# Fitting a nanobody to a DUF2203 family protein

This site, on a DUF2203 family protein from Chloroflexota, mixes greasy side chains with charged groups and exposed backbone. A binder must cover the nonpolar surface without leaving polar atoms stripped of water and unpartnered. All structures and binding outcomes here are computed predictions, not measurements.

Target: MASEAKTMAVPRADVLRRLDRLIAEMSAVREELSRLEVARPPSAQVVEWAQKVNAAINDQTLSPEERMEVINSVPAPLRHAVAAECYRTNENVTFGWAATIAGVLSFEVPDLLRAHGVEPEFA

Starting nanobody: EVQLQASGGGFVQPGGSLRLSCAASGSTFDINIIGWFRQAPGKEREFVSAIRIYGDGTSYYADSVKGRFTISRDNSKNTVYLQMNSLRAEDTATYYCAPEDAPYYRNRYDYWGQGTQVTVSS

Predicted starting complex, target first:
């Protein structure tokens, strides 16, 4: 066959490389879908508590004790979700603030945020 | 702007004790948890201990120092302490105090300073 004519057969290696790319793409899409399936919008109760906590964090006239009283008033089952929502909606909430709201350390915060559909921002 | 300064390092024999200090100055508004970290030459910086500076004052320790180190704070002096007992050669490192979340904000928040050297050698 002339070099200018289209080849009659695609080399097996090219087909295998194409298959590997498709498998990788399908795996990436499946992983992305799994993240979407665990992500849920916050409940109205979580949103309301996040608003109260954010107001306390942003209010420079509060003492540290007054601020912690608001944070510690969050019902224990909601503290992780409220921490994630505060982080999402308030630029003043760092990993340290999120850890404080949730009652955890900062190394737990990235996984906590992802479990609530919030992407952590690293330096 | 907040400044955290670690001090109190020195040379000590194995089994000895040292107390490190972390003095805070400037605005501490966004600092709720202060951590101690350490770095030996050629190794990654690692977590040692942390304390909540507001609320109940809960303390945290890495497994490698639990039972030997005690973190505390003095509210009146804006200072956090790390009491290090039963020191071992592997505790030799530069010790830093910083906001506990500092490892996640290296490019945005640089609180690491110079640290204080602890050397445990016979």
């Amino acid at each position: 066959m002339a070099s200018e004519a289209k080849t009659m057969a695609v080399p097996r290696a090219d087909v295998l490389r194409r298959l590997d790319r498709l498998i990788a793409e399908m795996s990436a899409v499946r992983e992305e879908l799994s993240r979407l399936e665990v992500a849920r919008p916050p409940s109205a109760q979580v949103v309301e508590w996040a608003q109260k906590v954010n107001a306390a964090i942003n209010d420079q006239t509060l003492s540290p004790e007054e601020r912690m009283e608001v944070i510690n008033s969050v019902p224990a089952p909601l503290r992780h979700a409220v921490a994630a929502e505060c982080y999402r909606t308030n630029e003043n909430v760092t990993f340290g603030w999120a850890a404080t709201i949730a009652g955890v350390l900062s190394f737990e915060v990235p996984d906590l945020l992802r479990a609530h559909g919030v992407e952590p921002e690293f330096a | 702007e907040v400044q955290l300064q670690a001090s109190g390092g020195g040379f000590v024999q194995p089994g000895g004790s040292l107390r490190l200090s972390c003095a805070a100055s400037g605005s501490t508004f966004d600092i709720n948890i202060i951590g101690w970290f350490r770095q030996a030459p050629g190794k990654e910086r690692e977590f040692v201990s942390a304390i909540r500076i507001y609320g109940d004052g809960t303390s945290y320790y890495a497994d490698s120092v639990k039972g030997r180190f005690t973190i505390s704070r003095d509210n009146s002096k804006n200072t956090v302490y790390l009491q290090m007992n039963s020191l071992r050669a592997e505790d030799t490192a530069t010790y830093y105090c910083a906001p506990e979340d500092a490892p996640y904000y290296r490019n945005r928040y640089d609180y690491w300073g110079q640290g204080t050297q602890v050397t445990v050698s016979s």

Numbering is sequential along each chain, not by an antibody scheme. Each candidate alters the incumbent, the best nanobody so far. CDR1, CDR2 and CDR3 are its binding loops.

## 1. R52T + D101L + Y104L

What follows from R52T + D101L + Y104L, spanning CDR2 and CDR3?

Result: Predicted binding is greatly reduced. In the incumbent, Arg52 and Asp101 hydrogen-bond to the target's backbone, while Tyr104 lies against target Phe95, Ser106, Phe107 and Phe122. The candidate cannot be placed reliably, and no single change can be blamed.

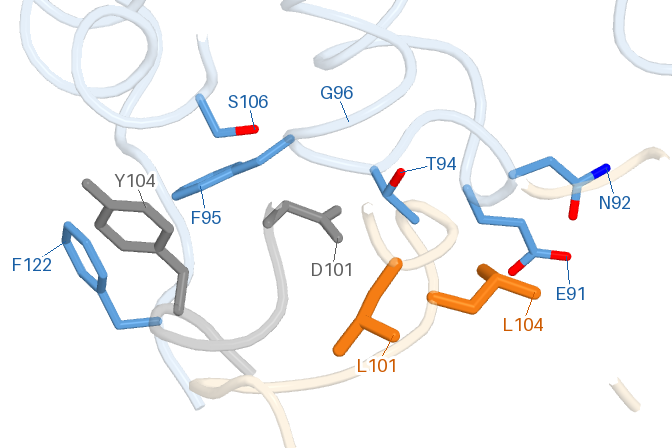
Y104L and D101L overlaid on the earlier pose near target Thr94, Phe95 and Phe122, with old side chains gray, new ones orange and target residues blue. Here and below, any dashes link polar atoms that lie close in one sampled model; the text counts only contacts that most of the models share.

## 2. F29L

Does F29L, trading a CDR1 ring for a branched chain, matter?

Result: The change is predicted to be tolerated, with no real gain, and is not kept. Contact shifts from target Arg67 to Pro64, perhaps an even exchange.

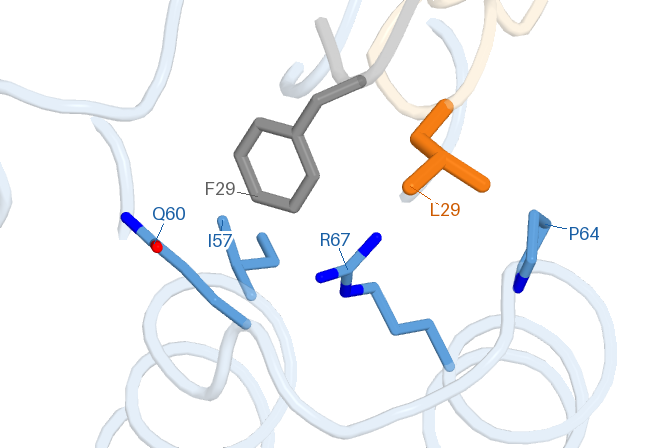
F29L beside target Pro64 and Arg67.

## 3. F29V + D30L + Y104I

How does the aliphatic trio F29V + D30L + Y104I fare?

Result: It scores below the incumbent. Binder Asp30 only grazed target Trp97, so losing the rings at 29 and 104 may matter more, but the new binding geometry is uncertain.

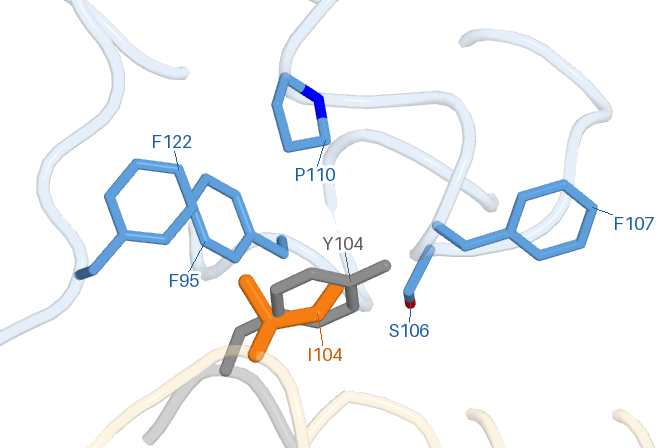
Y104I among target Phe95, Phe107 and Phe122.

## 4. N32G + Y104K + Y109F

What about N32G + Y104K + Y109F?

Result: The calculation strongly disfavors it and yields no dependable pose. Binder Asn32 had rested on target Trp97 and Thr100, whereas binder Tyr109 had no steady contact. Glycine removes a packing side chain and lysine brings charge to an aromatic patch; either could hurt.

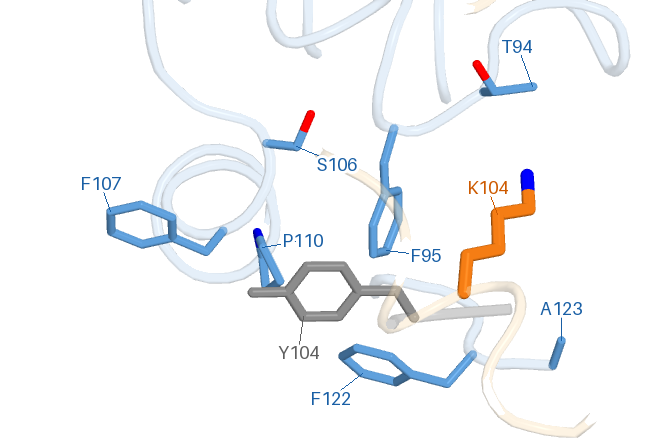
Y104K near target Phe95, Phe107 and Phe122.

## 5. Y104V

What does Y104V do alone?

Result: Predicted binding is reduced. The candidate's placement is unresolved, but valine, though hydrophobic, is probably too short to span the target phenylalanines as tyrosine does.

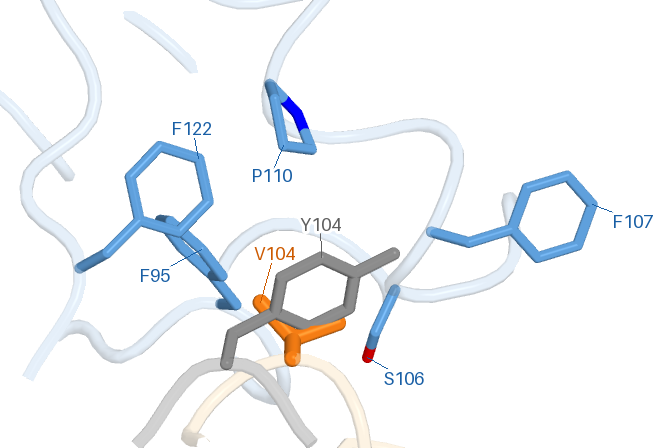
Y104V facing target Phe95, Phe107 and Phe122.

## 6. E100K

How does a charge reversal in CDR3, E100K, play out?

Result: It is predicted to be very damaging. Binder Glu100 hydrogen-bonds to both the backbone and side chain of target Ser106. Lysine's side chain cannot accept such bonds, a likely cause, although no trustworthy pose confirms it.

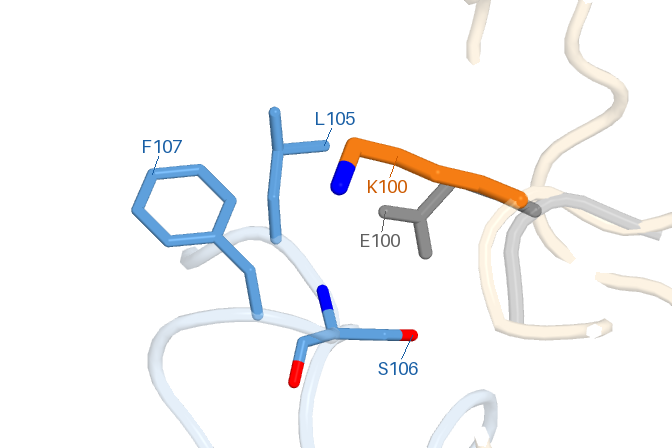
E100K overlaid on the earlier pose beside target Leu105, Ser106 and Phe107.

## 7. Y104W

What happens when Y104W enlarges the ring?

Result: Predicted binding is improved, and this candidate becomes the incumbent. Tryptophan retains the target's phenylalanines as neighbors, reaches its Pro110 and hydrogen-bonds to its Ser106, while a backbone bond to target Ala123 disappears. The broader ring seems to cover this patch more fully.

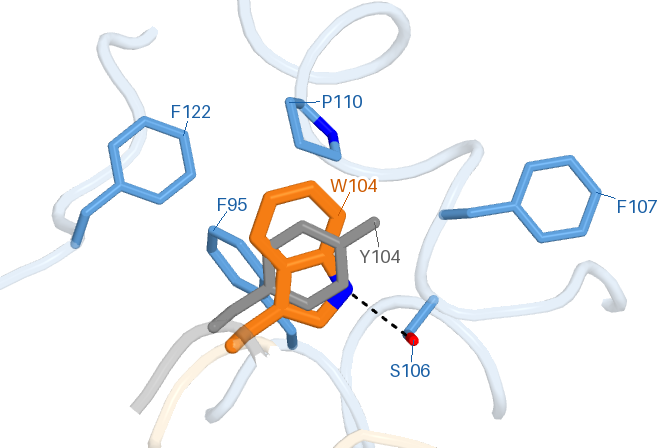
Y104W with target Phe95, Ser106, Phe107, Pro110 and Phe122.

## 8. N32Y

With Trp104 in place, how does N32Y in CDR1 compare?

Result: It scores far above the incumbent and is carried forward. Tyrosine keeps asparagine's contacts with target Trp97 and Thr100, adds Pro64 and Met68, and hydrogen-bonds to Arg67. A long ring with a polar tip apparently suits this mixed surface between helices.

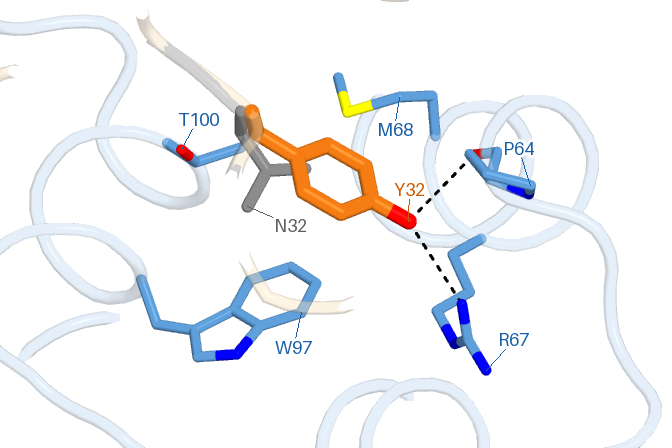
N32Y amid target Pro64, Arg67, Met68, Trp97 and Thr100.

## 9. F29N + I33V + R52Q

Where do the smaller side chains of F29N + I33V + R52Q lead?

Result: The set is favored by the calculation and joins the incumbent. Binder Asn29 settles on target Pro64, whereas Phe29 had only glancing contacts by now; position 33 stays marginal. Binder Gln52 gives up arginine's bonds to the backbone of target Gly103 and Val104, and framework Tyr60 now leans on those residues. Binder Tyr32 and Asp101 lose some contacts. No one change can be credited.

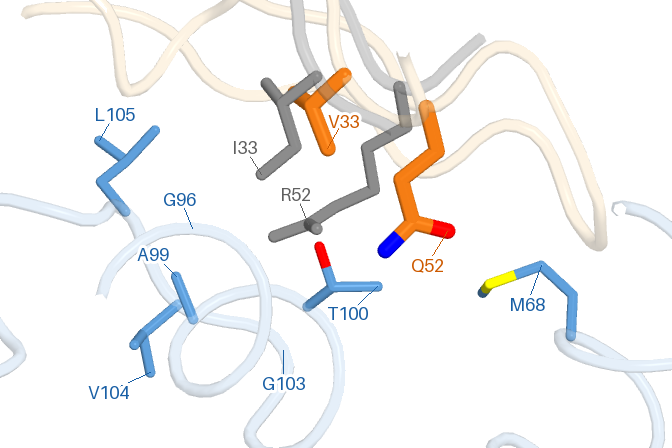
R52Q and I33V near target Met68, Thr100, Gly103 and Val104.

## 10. D56G

Does removing a CDR2 charge with D56G make a difference?

Result: Predicted binding is essentially unchanged, so Asp56 stays. Either residue merely brushes target Asn72, leaving little to gain or lose.

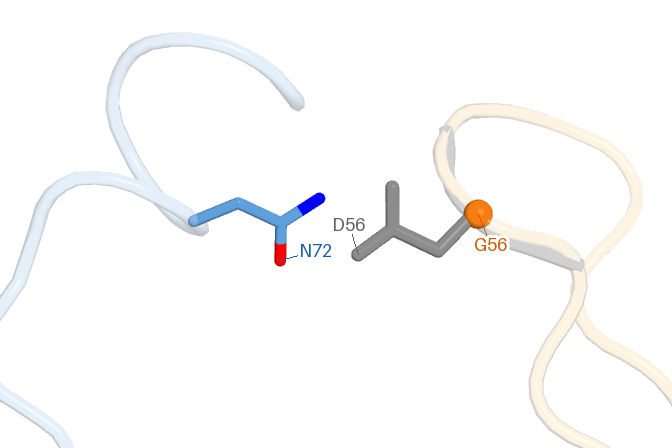
D56G next to target Asn72.

## 11. W104Y

In this newer background, what comes of the reversal W104Y?

Result: It is predicted to diminish binding. The contact with target Pro110 and the hydrogen bond to target Ser106 both go, supporting the earlier reading of tryptophan's advantage.

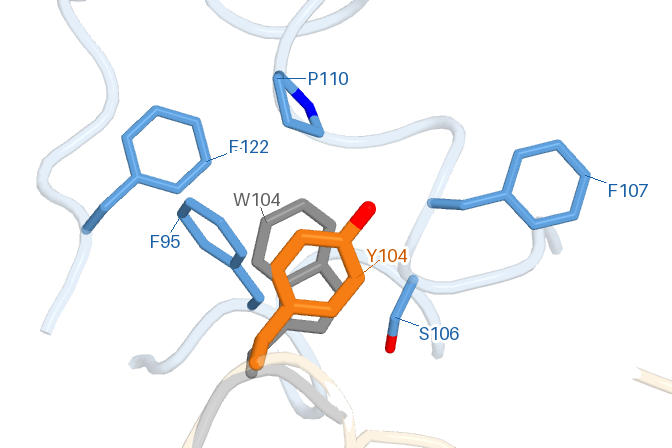
W104Y beside target Phe95, Ser106 and Pro110.

## 12. N29W + Y54M + W104M

What if N29W + Y54M + W104M redistributes the rings?

Result: The candidate scores far below the incumbent. Position 29 leaves target Pro64, position 54 swaps target Glu65 for Met68, and position 104 loses target Phe122 and the Ser106 bond. Binder Gly55 also loses its backbone bond to target Glu65. Contacts regained by binder Asp101 evidently do not compensate.

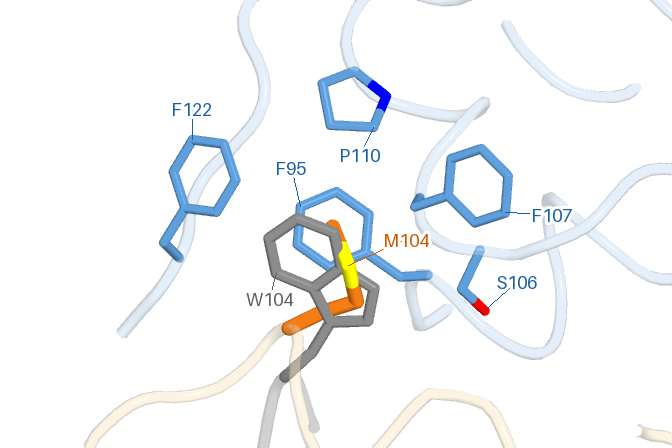
W104M among target Phe95, Ser106, Pro110 and Phe122.

## 13. Y54M

And Y54M by itself?

Result: This alone sharply reduces predicted binding. Methionine keeps target Pro64 but not Glu65. Binder Gly55 loses its bond to that glutamate, and binder Tyr60 parts from target Gly103, suggesting that the ring at 54 helps position its neighbors.

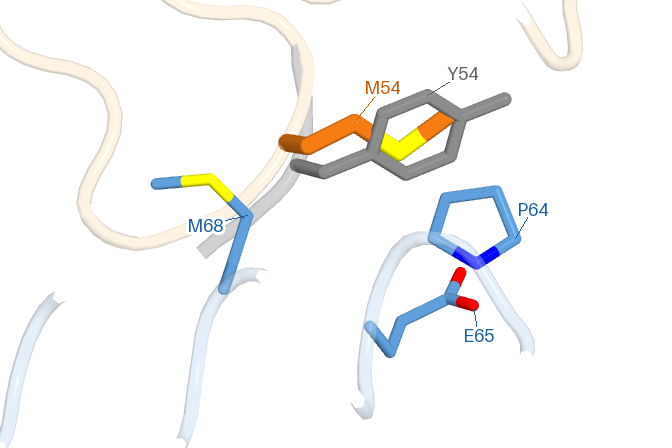
Y54M with target Pro64, Glu65 and Met68.

## 14. Y54L

How does a branched replacement, Y54L, behave?

Result: It is strongly disfavored. Leucine still touches target Pro64 and Glu65, yet the same contacts of binder Gly55 and Tyr60 vanish, even as binder Asp101 regains a bond to target Gly96. Matching tyrosine's direct partners appears insufficient.

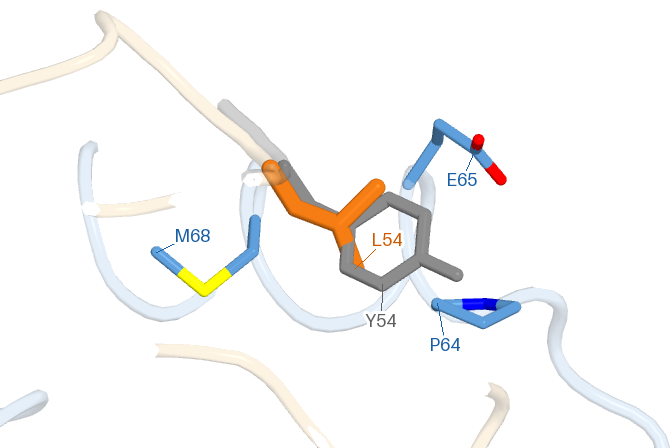
Y54L against target Pro64 and Glu65.

## 15. Y32E + Y54R + G55D

What do the added charges of Y32E + Y54R + G55D bring?

Result: Predicted binding is much reduced, and no convincing arrangement emerges. Target Arg67 and Glu65 might look like salt-bridge partners, but both binder rings covering target Pro64 are removed, and the new aspartate could repel Glu65.

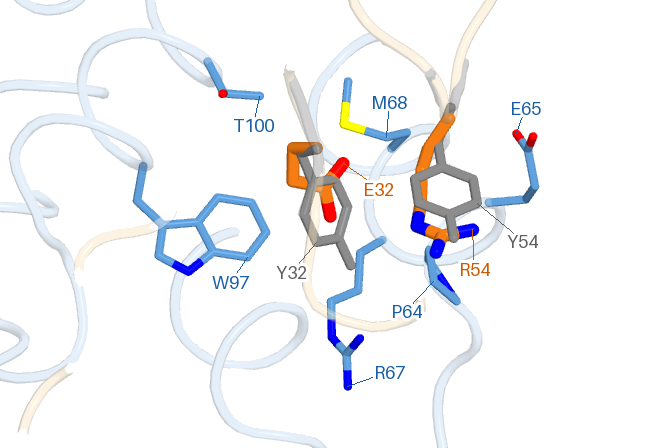
Y32E and Y54R overlaid on the earlier pose near target Pro64, Glu65 and Arg67.

## 16. Y54I

Where does Y54I, branching closer to the backbone, land?

Result: It scores below the incumbent, though less severely than leucine or methionine. Isoleucine keeps target Pro64 and Glu65, while binder Gly55 and Tyr60 suffer the same losses as with those residues. The contacts do not explain the milder penalty.

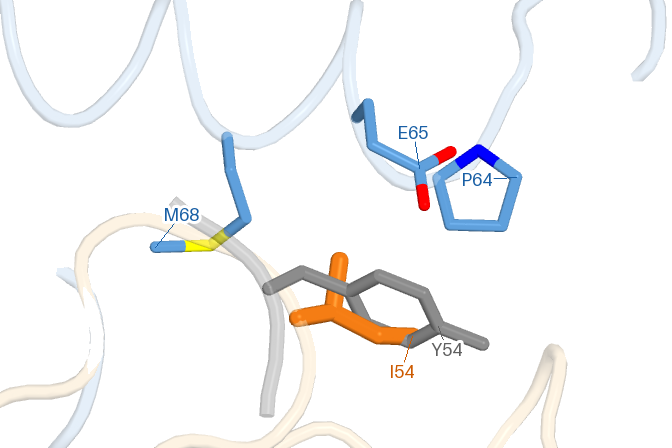
Y54I beside target Pro64, Glu65 and Met68.

## 17. Y32F + Y54D + G55R

What is the effect of Y32F + Y54D + G55R?

Result: The combination is predicted to be highly damaging. Phenylalanine lacks the hydroxyl that presumably bonds to target Arg67, aspartate may repel target Glu65, and arginine could crowd the loop. Without a settled pose, these remain inferences.

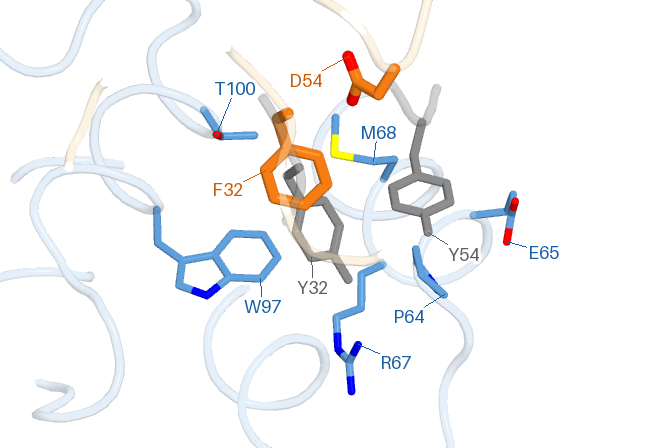
Y32F and Y54D near target Pro64, Glu65, Arg67 and Trp97.

## The final design and what the target wants

The best design carries F29N + N32Y + I33V + R52Q + Y104W. It scores far above the start, with a confidently predicted interface.

Final nanobody: EVQLQASGGGFVQPGGSLRLSCAASGSTNDIYVIGWFRQAPGKEREFVSAIQIYGDGTSYYADSVKGRFTISRDNSKNTVYLQMNSLRAEDTATYYCAPEDAPWYRNRYDYWGQGTQVTVSS

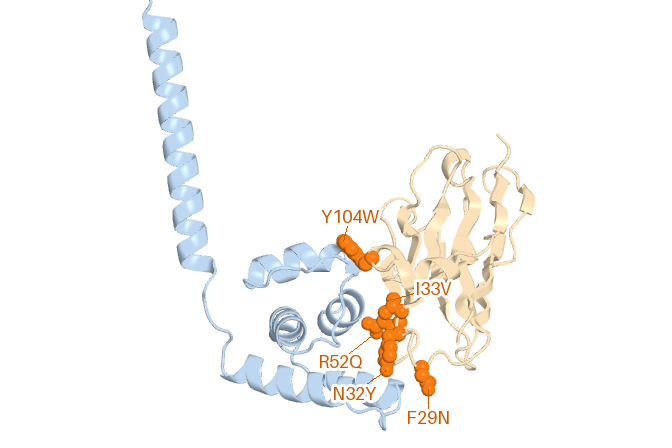
The final complex, with the target pale blue, the binder pale orange and side chains that differ from the start as orange spheres.

The predictions favor aromatic binder side chains that also carry a polar group: Trp104 on the target's phenylalanine patch, Tyr32 bridging target Pro64, Met68 and Trp97, and Tyr54 over target Pro64 and Glu65. Around these, binder Glu100 hydrogen-bonds to target Ser106, binder Gly55 to target Glu65, and binder Tyr105 to the backbone of target Phe95. Framework Phe47 and Tyr60 cover target Leu105.

Binder positions 29 and 56 appear more permissive. The calculations argue against aliphatic replacements at 54 or 104, lysine at 100, and combinations that put charges where the interface rings sit.